# A nanobody against a GST C-terminal domain-containing protein

Our target is a GST C-terminal domain-containing protein from Pichia kluyveri.

Target sequence: MTWATLYMEPNSGRSNWISDLGKYVGLDIESVDVKTVDNYKELFQLGKTPALITSDGFKLTEAVVIYVYIINSSSKPEFLGKNLKEKATNMKWLSFFNSDFIFAFIQAFFGTTDNDKSSGMEKIYNYTEYFNNELKEKKTKYLISDEILVADIVAYKIFHQFSIFGLSYDKYNKIAPYLESLKNHPILAPK

Starting nanobody, numbered sequentially along the chain: QVQLQESGGGLVQAGDSLRLSCAASGRTSRLGAMGWFRQAPGKEREFVAGINLESGSTHYADFVKGRFTISRDNVKNTVYLQMNSLKPEDTAVYYCAAALFSYTGNWDKAFVYWGQGTQVTVSS

Folding the sequences together gives this model.
Amino acid sequence: MTWATLYMEPNSGRSNWISDLGKYVGLDIESVDVKTVDNYKELFQLGKTPALITSDGFKLTEAVVIYVYIINSSSKPEFLGKNLKEKATNMKWLSFFNSDFIFAFIQAFFGTTDNDKSSGMEKIYNYTEYFNNELKEKKTKYLISDEILVADIVAYKIFHQFSIFGLSYDKYNKIAPYLESLKNHPILAPK
Amino acid sequence: QVQLQESGGGLVQAGDSLRLSCAASGRTSRLGAMGWFRQAPGKEREFVAGINLESGSTHYADFVKGRFTISRDNVKNTVYLQMNSLKPEDTAVYYCAAALFSYTGNWDKAFVYWGQGTQVTVSS
């Protein structure tokens, strides 16, 4: 039985993996391309994606909030971390990637002036160096734990932005091996 | 944070050769790529050649047709543009440029540091 309907854009890295997240945690989520929905703003006033309606009628927006709600509603709430510190660290990385990092890409490639675009590129550089150093200093197999958590999935998705914009991260000695270690995760593996 | 200084421009005759140099200073360890652009009067700035500072791989605009070669000296943080068989249509201001990332496809969108330019004039 379908647990929820997800309104999404197939080409969006914020939303195109959410049904696979559902499958991984044991929840059946039906994805609907928002472009096929007449009068979408009648369902969600701001007209943005991703957006979720559960089978009992609960409506939810904001990508990070949707990830958290899905995982906590499932049989695998530990995908958000096993204890308070792991949960806080997951939320820190989700916030960092979904706000600071992705907005640096928007500024770099869609900014209004050359100075804005250069500032965005500097931010991407600084955030990428920061992340490489965090991977260098960690004492766990993955970013937060010896098991893959949701923050690792989002990290993988942010570095897909490098491919979209033609940027290379190969000079960073911790990032490429880290992403390679994630590529076969059920949420990320090619279907 | 990175300064680029071009040199080697001048007046030459058609068929001659010229070598441009670009010295990078400042925080050069951050650089992933360097390259050359040119701008003739009344025209848009156009990509000429680029080099990936990690791999050494090079890219050239189609109009180069093997006449120009980009190379580097990693010890001095310098890149060169060897320009052979020069034509009057090569007359332009040549700019050195640098990028924080090496690139897999979009060389013309990546460069954030620019030199002041050096004039190359090719007389018939």

Every structure and binding effect here comes from computation, not measurement.

## Around target K171 and Y125

We begin with E to D at position 54, in CDR2, and F to Y at position 111, in CDR3. Compared with the starting design, this variant shows a predicted loss of affinity. Binder E54 originally rests against target K171, while F111 has no steady partner. The variant cannot be placed reliably, so the contacts offer no explanation.

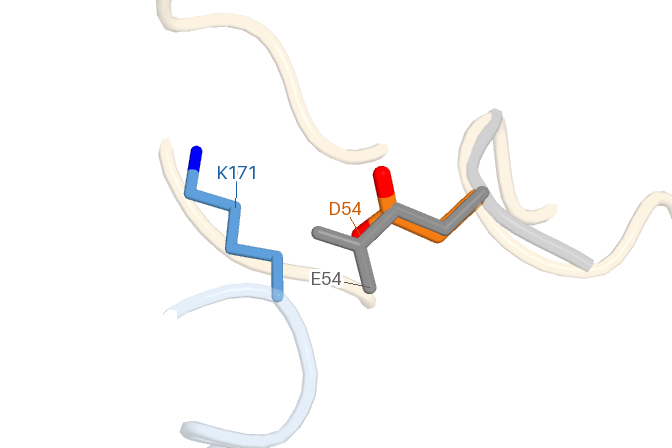
E to D at position 54 beside target K171, overlaid on the earlier pose, with the old side chain gray, the new orange and target residues blue. Throughout, dashed lines are the polar contacts of just the one model drawn; the text goes by what most predictions agree on, which may be fewer bonds.

Changing R to I at position 30, in CDR1, and F to L at position 101, in CDR3, weakens predicted binding. Binder R30 forms a salt bridge with target E122, which isoleucine cannot do, and F101 lies against target M121, I124, Y125, F162 and L167. Either change could matter, but the new pose is uncertain.

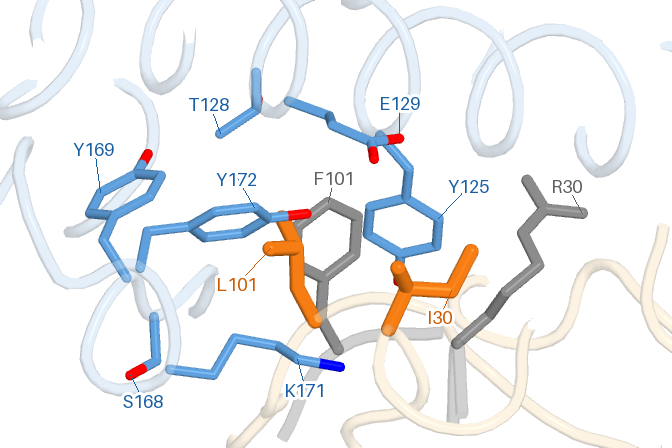
R to I at position 30 and F to L at position 101, with target Y125, Y169 and K171.

Introducing F to Y at position 101 and Y to I at position 103 decreases predicted affinity. The first adds a hydroxyl in largely nonpolar surroundings; the second removes a ring from target L167. Again no trustworthy pose emerges, so the starting design remains the current lead.

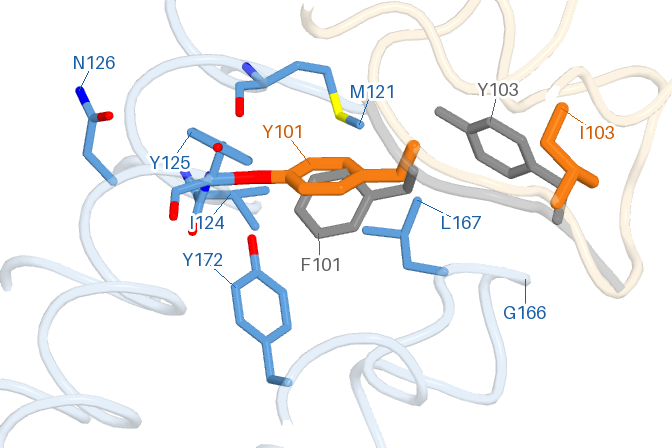
F to Y at position 101 and Y to I at position 103, with target M121, Y125 and L167.

## Around target F109 and F165

Y to L at position 103, with A to W at position 110, produces much tighter predicted binding. Binder A110 has no stable contact, whereas W110 nestles against target F109, M121, F165 and L167 and hydrogen-bonds to the F165 backbone. L103 only grazes target G166. Covering a nonpolar patch with tryptophan is the likely benefit, though the mutations are not tested separately. Both go forward.

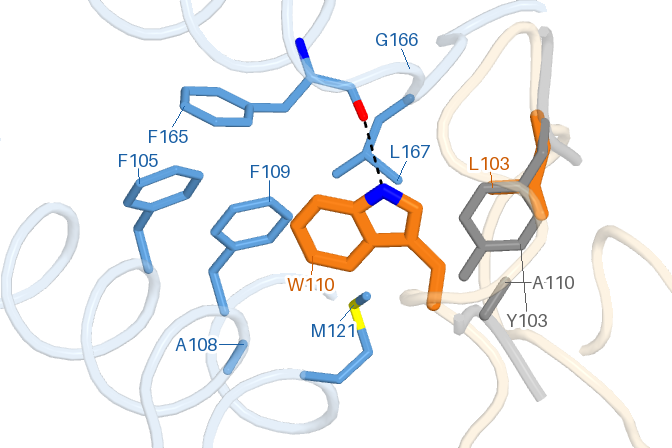
A to W at position 110 and Y to L at position 103, with target F109, M121, F165 and L167.

Next come E to D at position 54, G to K at position 105 and N to E at position 106, together predicted to enhance affinity. Binder K105 trades glycine's backbone bond with target G166 for one to the I164 backbone, and lies along I164 and F165. Binder E106 leaves target F165 for F109, and D54 brushes target K171. Binder R45 also gains a salt bridge with target D114. The credit cannot be divided, and all three enter the current lead.

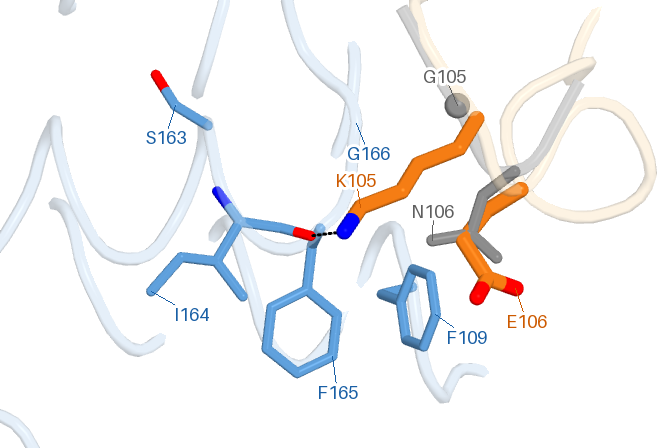
G to K at position 105 and N to E at position 106, with target F109, I164 and F165.

Against that lead, the binder carrying T to D at position 104 and V to R at position 112 shows a large predicted loss of affinity. Binder D104 keeps the backbone pairing with target G166 but loses threonine's additional hydrogen bond and sits near target D170. Binder R112 retains valine's contacts, yet lies against the positive target K117. Charge repulsion may contribute.

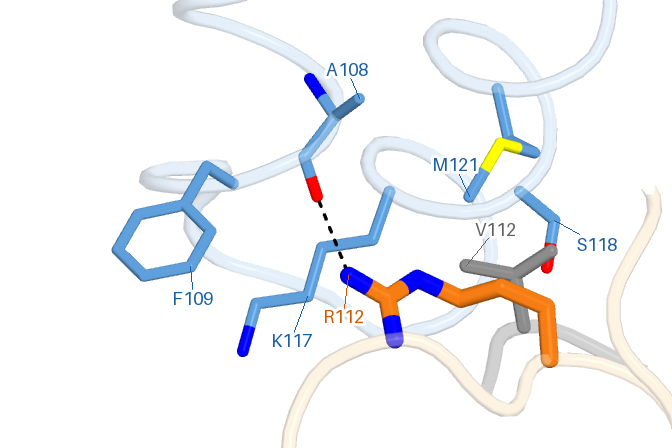
V to R at position 112, with target A108, K117, S118 and M121.

## Between target M121 and Y169

Changing F to H at position 101 and T to H at position 104 greatly weakens predicted binding. Histidine is more polar than the phenylalanine lying against target I124 and L167, and bulkier than the threonine bonded to target G166. Without a dependable pose, these remain possible reasons only.

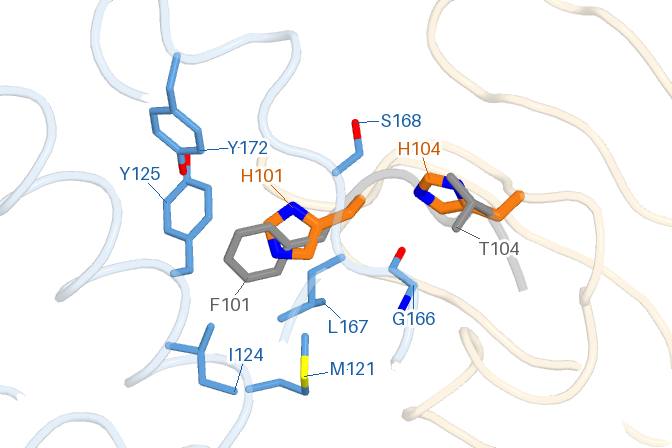
F to H at position 101 and T to H at position 104, with target I124, G166 and L167.

Introducing R to V at position 30 and L to K at position 100 sharply decreases predicted affinity. Binder V30 still touches target Y125 but gives up the salt bridge to E122. Binder K100 forms that bridge instead, while keeping leucine's neighbors. Apparently a relocated bridge is no substitute, perhaps because it puts charge against target M121 and Y125.

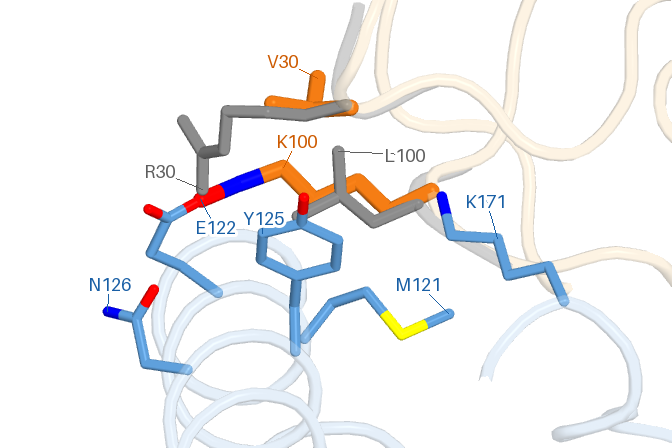
R to V at position 30 and L to K at position 100, with target M121, E122 and Y125.

F to V at position 101, with W to A at position 110, produces far looser predicted binding. Both mutations shrink side chains that cover target M121 and L167. Lost nonpolar contact is a reasonable inference, although this complex cannot be modelled with confidence.

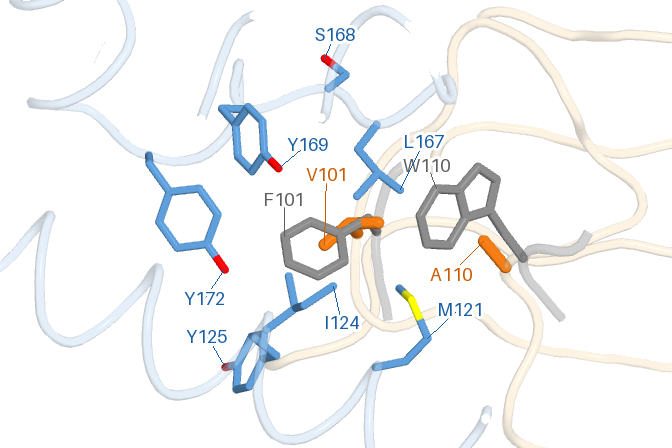
F to V at position 101 and W to A at position 110, with target M121, I124 and L167.

The variant with F to M at position 101 and E to N at position 106 is predicted to enhance affinity. Binder M101 keeps most of phenylalanine's partners, including target I124, Y125 and L167, and its flexibility may suit that groove. The restored N106 regains its hydrogen bond to the target F165 backbone while still touching target F109. Either could help, and this becomes the current lead.

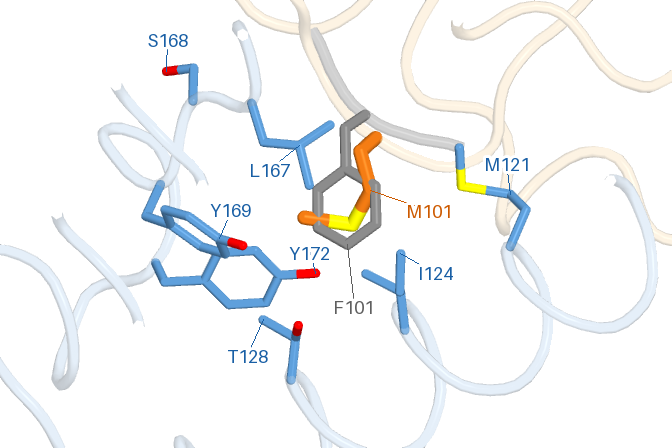
F to M at position 101, with target M121, I124, L167 and Y169.

## The patch beside target F105

Relative to the current lead, the binder carrying L to A at position 31 and W to Y at position 110 shows a steep predicted loss of affinity. Binder Y110 keeps the backbone bond and most of tryptophan's contacts but misses target F105. Binder A31 loses a faint touch on target K171, and R27 replaces R30 opposite target E122. The smaller ring may cover the patch less fully.

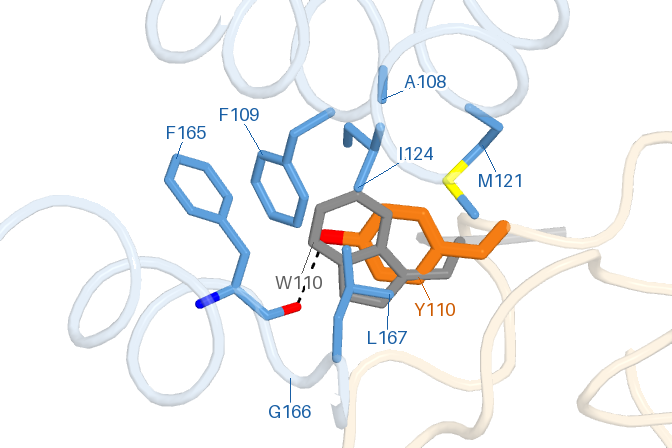
W to Y at position 110, with target A108, F109, M121 and F165.

Changing S to Y at position 102, K to L at position 105 and W to Y at position 110 greatly weakens predicted binding. In the current lead, these positions hydrogen-bond to the backbone of target S168, I164 and F165, respectively. Leucine cannot supply a side-chain hydrogen bond, but with no reliable pose we cannot single it out.

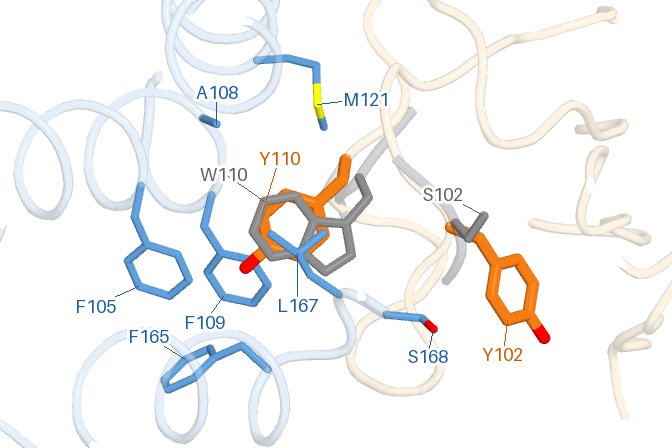
S to Y at position 102 and W to Y at position 110, overlaid on the earlier pose, with target F105, F165 and S168.

Introducing K to G at position 105 and W to P at position 110 sharply decreases predicted affinity. Both long side chains that cover target F165 disappear, and proline may also distort CDR3. The resulting arrangement is too uncertain to confirm either idea.

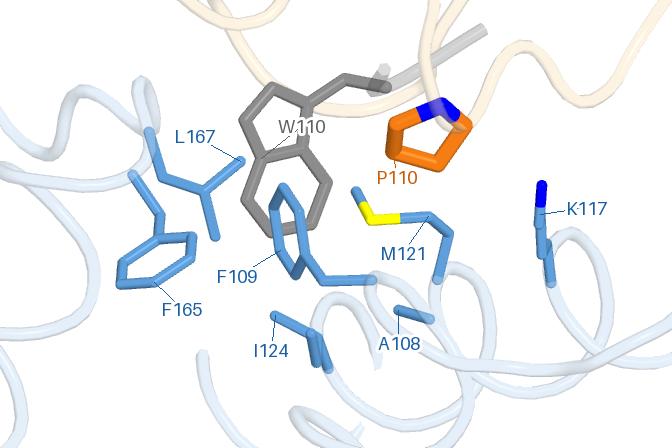
W to P at position 110, with target F109, M121 and F165.

## Around target E122

L to I at position 100, S to T at position 102 and Y to K at position 113 together produce much looser predicted binding. Binder I100 and T102 preserve the earlier contacts. Binder K113, despite its complementary charge, scarcely reaches target E122, which tyrosine hydrogen-bonds. That loss may matter, as may branching close to the backbone at the other two positions.

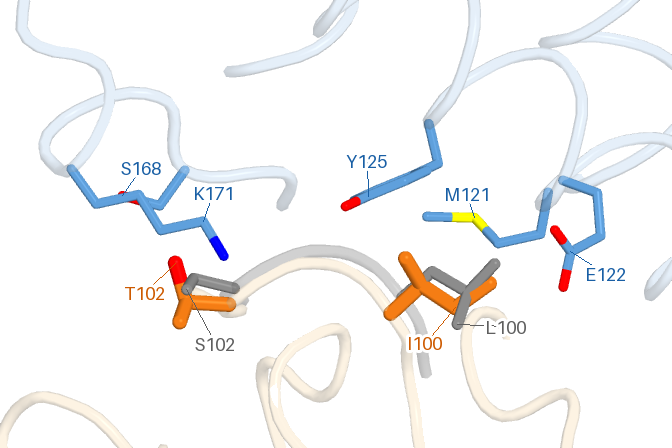
L to I at position 100 and S to T at position 102, with target E122, Y125 and S168.

The variant with L to F at position 100 and L to V at position 103 is predicted to reduce affinity greatly. Binder F100 meets the same target residues as leucine, and V103 remains peripheral. However, binder M101 loses target I124 and Y125, and Y113 loses its bond to target E122, suggesting that the larger ring displaces its neighbors.

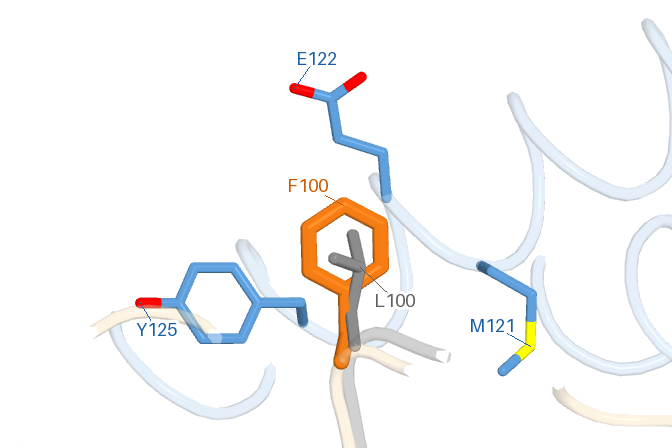
L to F at position 100, with target M121, E122 and Y125.

Compared with the current lead, the binder carrying L to P at position 31 and L to F at position 100 shows a large predicted loss of affinity. Binder F100 again keeps leucine's partners, P31 has no steady contact, and neighboring R30 releases target E122 and Y125. Proline may reshape CDR1, or phenylalanine may crowd it. A new salt bridge from binder D54 to target K171 evidently does not compensate.

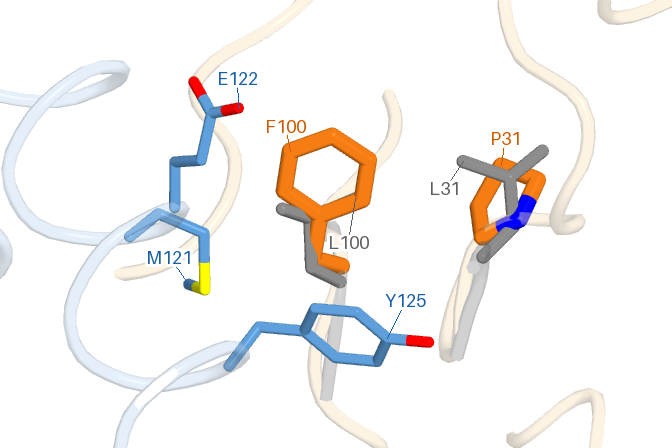
L to P at position 31 and L to F at position 100, with target M121, E122 and Y125.

Changing L to N at position 100, M to Y at position 101 and Y to N at position 113 greatly weakens predicted binding. Binder Y101 adds a hydrogen bond to target T128, but N100 and N113 both lose contact with target E122. Those losses plausibly outweigh the gain.

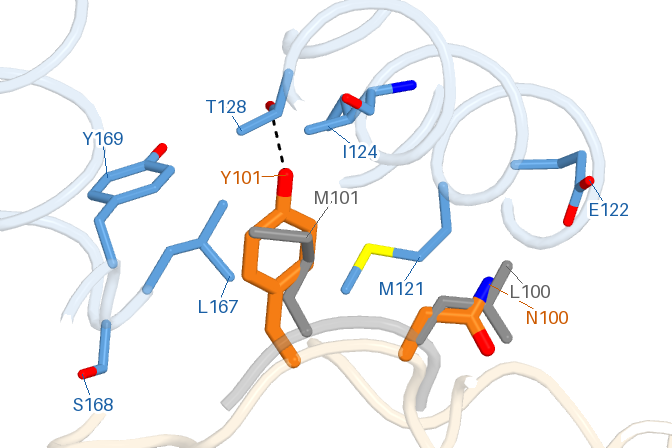
L to N at position 100 and M to Y at position 101, with target M121, E122 and T128.

## What this target wants

The best design overall carries D54, M101, L103, K105 and W110, with position 106 back at its original asparagine. It is predicted to bind far more tightly than the start, through a confidently modelled interface.

Final sequence: QVQLQESGGGLVQAGDSLRLSCAASGRTSRLGAMGWFRQAPGKEREFVAGINLDSGSTHYADFVKGRFTISRDNVKNTVYLQMNSLKPEDTAVYYCAAALMSLTKNWDKWFVYWGQGTQVTVSS

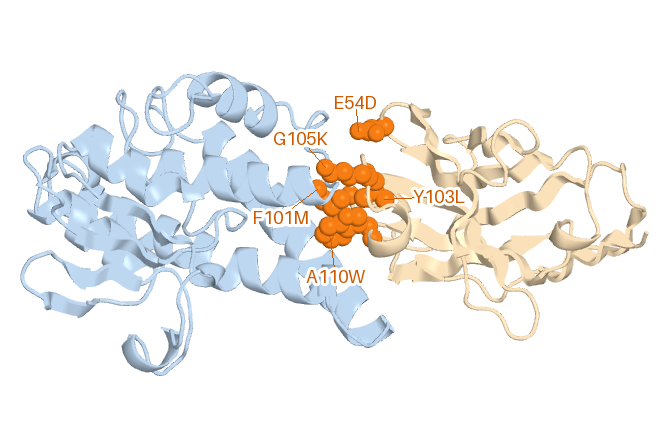
The final complex, with the target pale blue, the binder pale orange and side chains that differ from the start as orange spheres.

The predictions favor an interface carried mainly by CDR3. At its core, they favor tryptophan at binder position 110 over the target's aromatic patch, a flexible nonpolar methionine at 101, and leucine at 100, with V112 alongside on target M121. Around that core, binder S102, T104, K105 and N106 hydrogen-bond to the target backbone between I164 and S168, while binder R30 and Y113 hold target E122 with a positive charge and a hydroxyl.

The predictions disfavor smaller residues at binder position 110, polar, charged or aromatic replacements at 100, an acid at 104 near target D170, and giving up the E122 contacts. Because every variant combines mutations, these preferences are inferences about individual positions.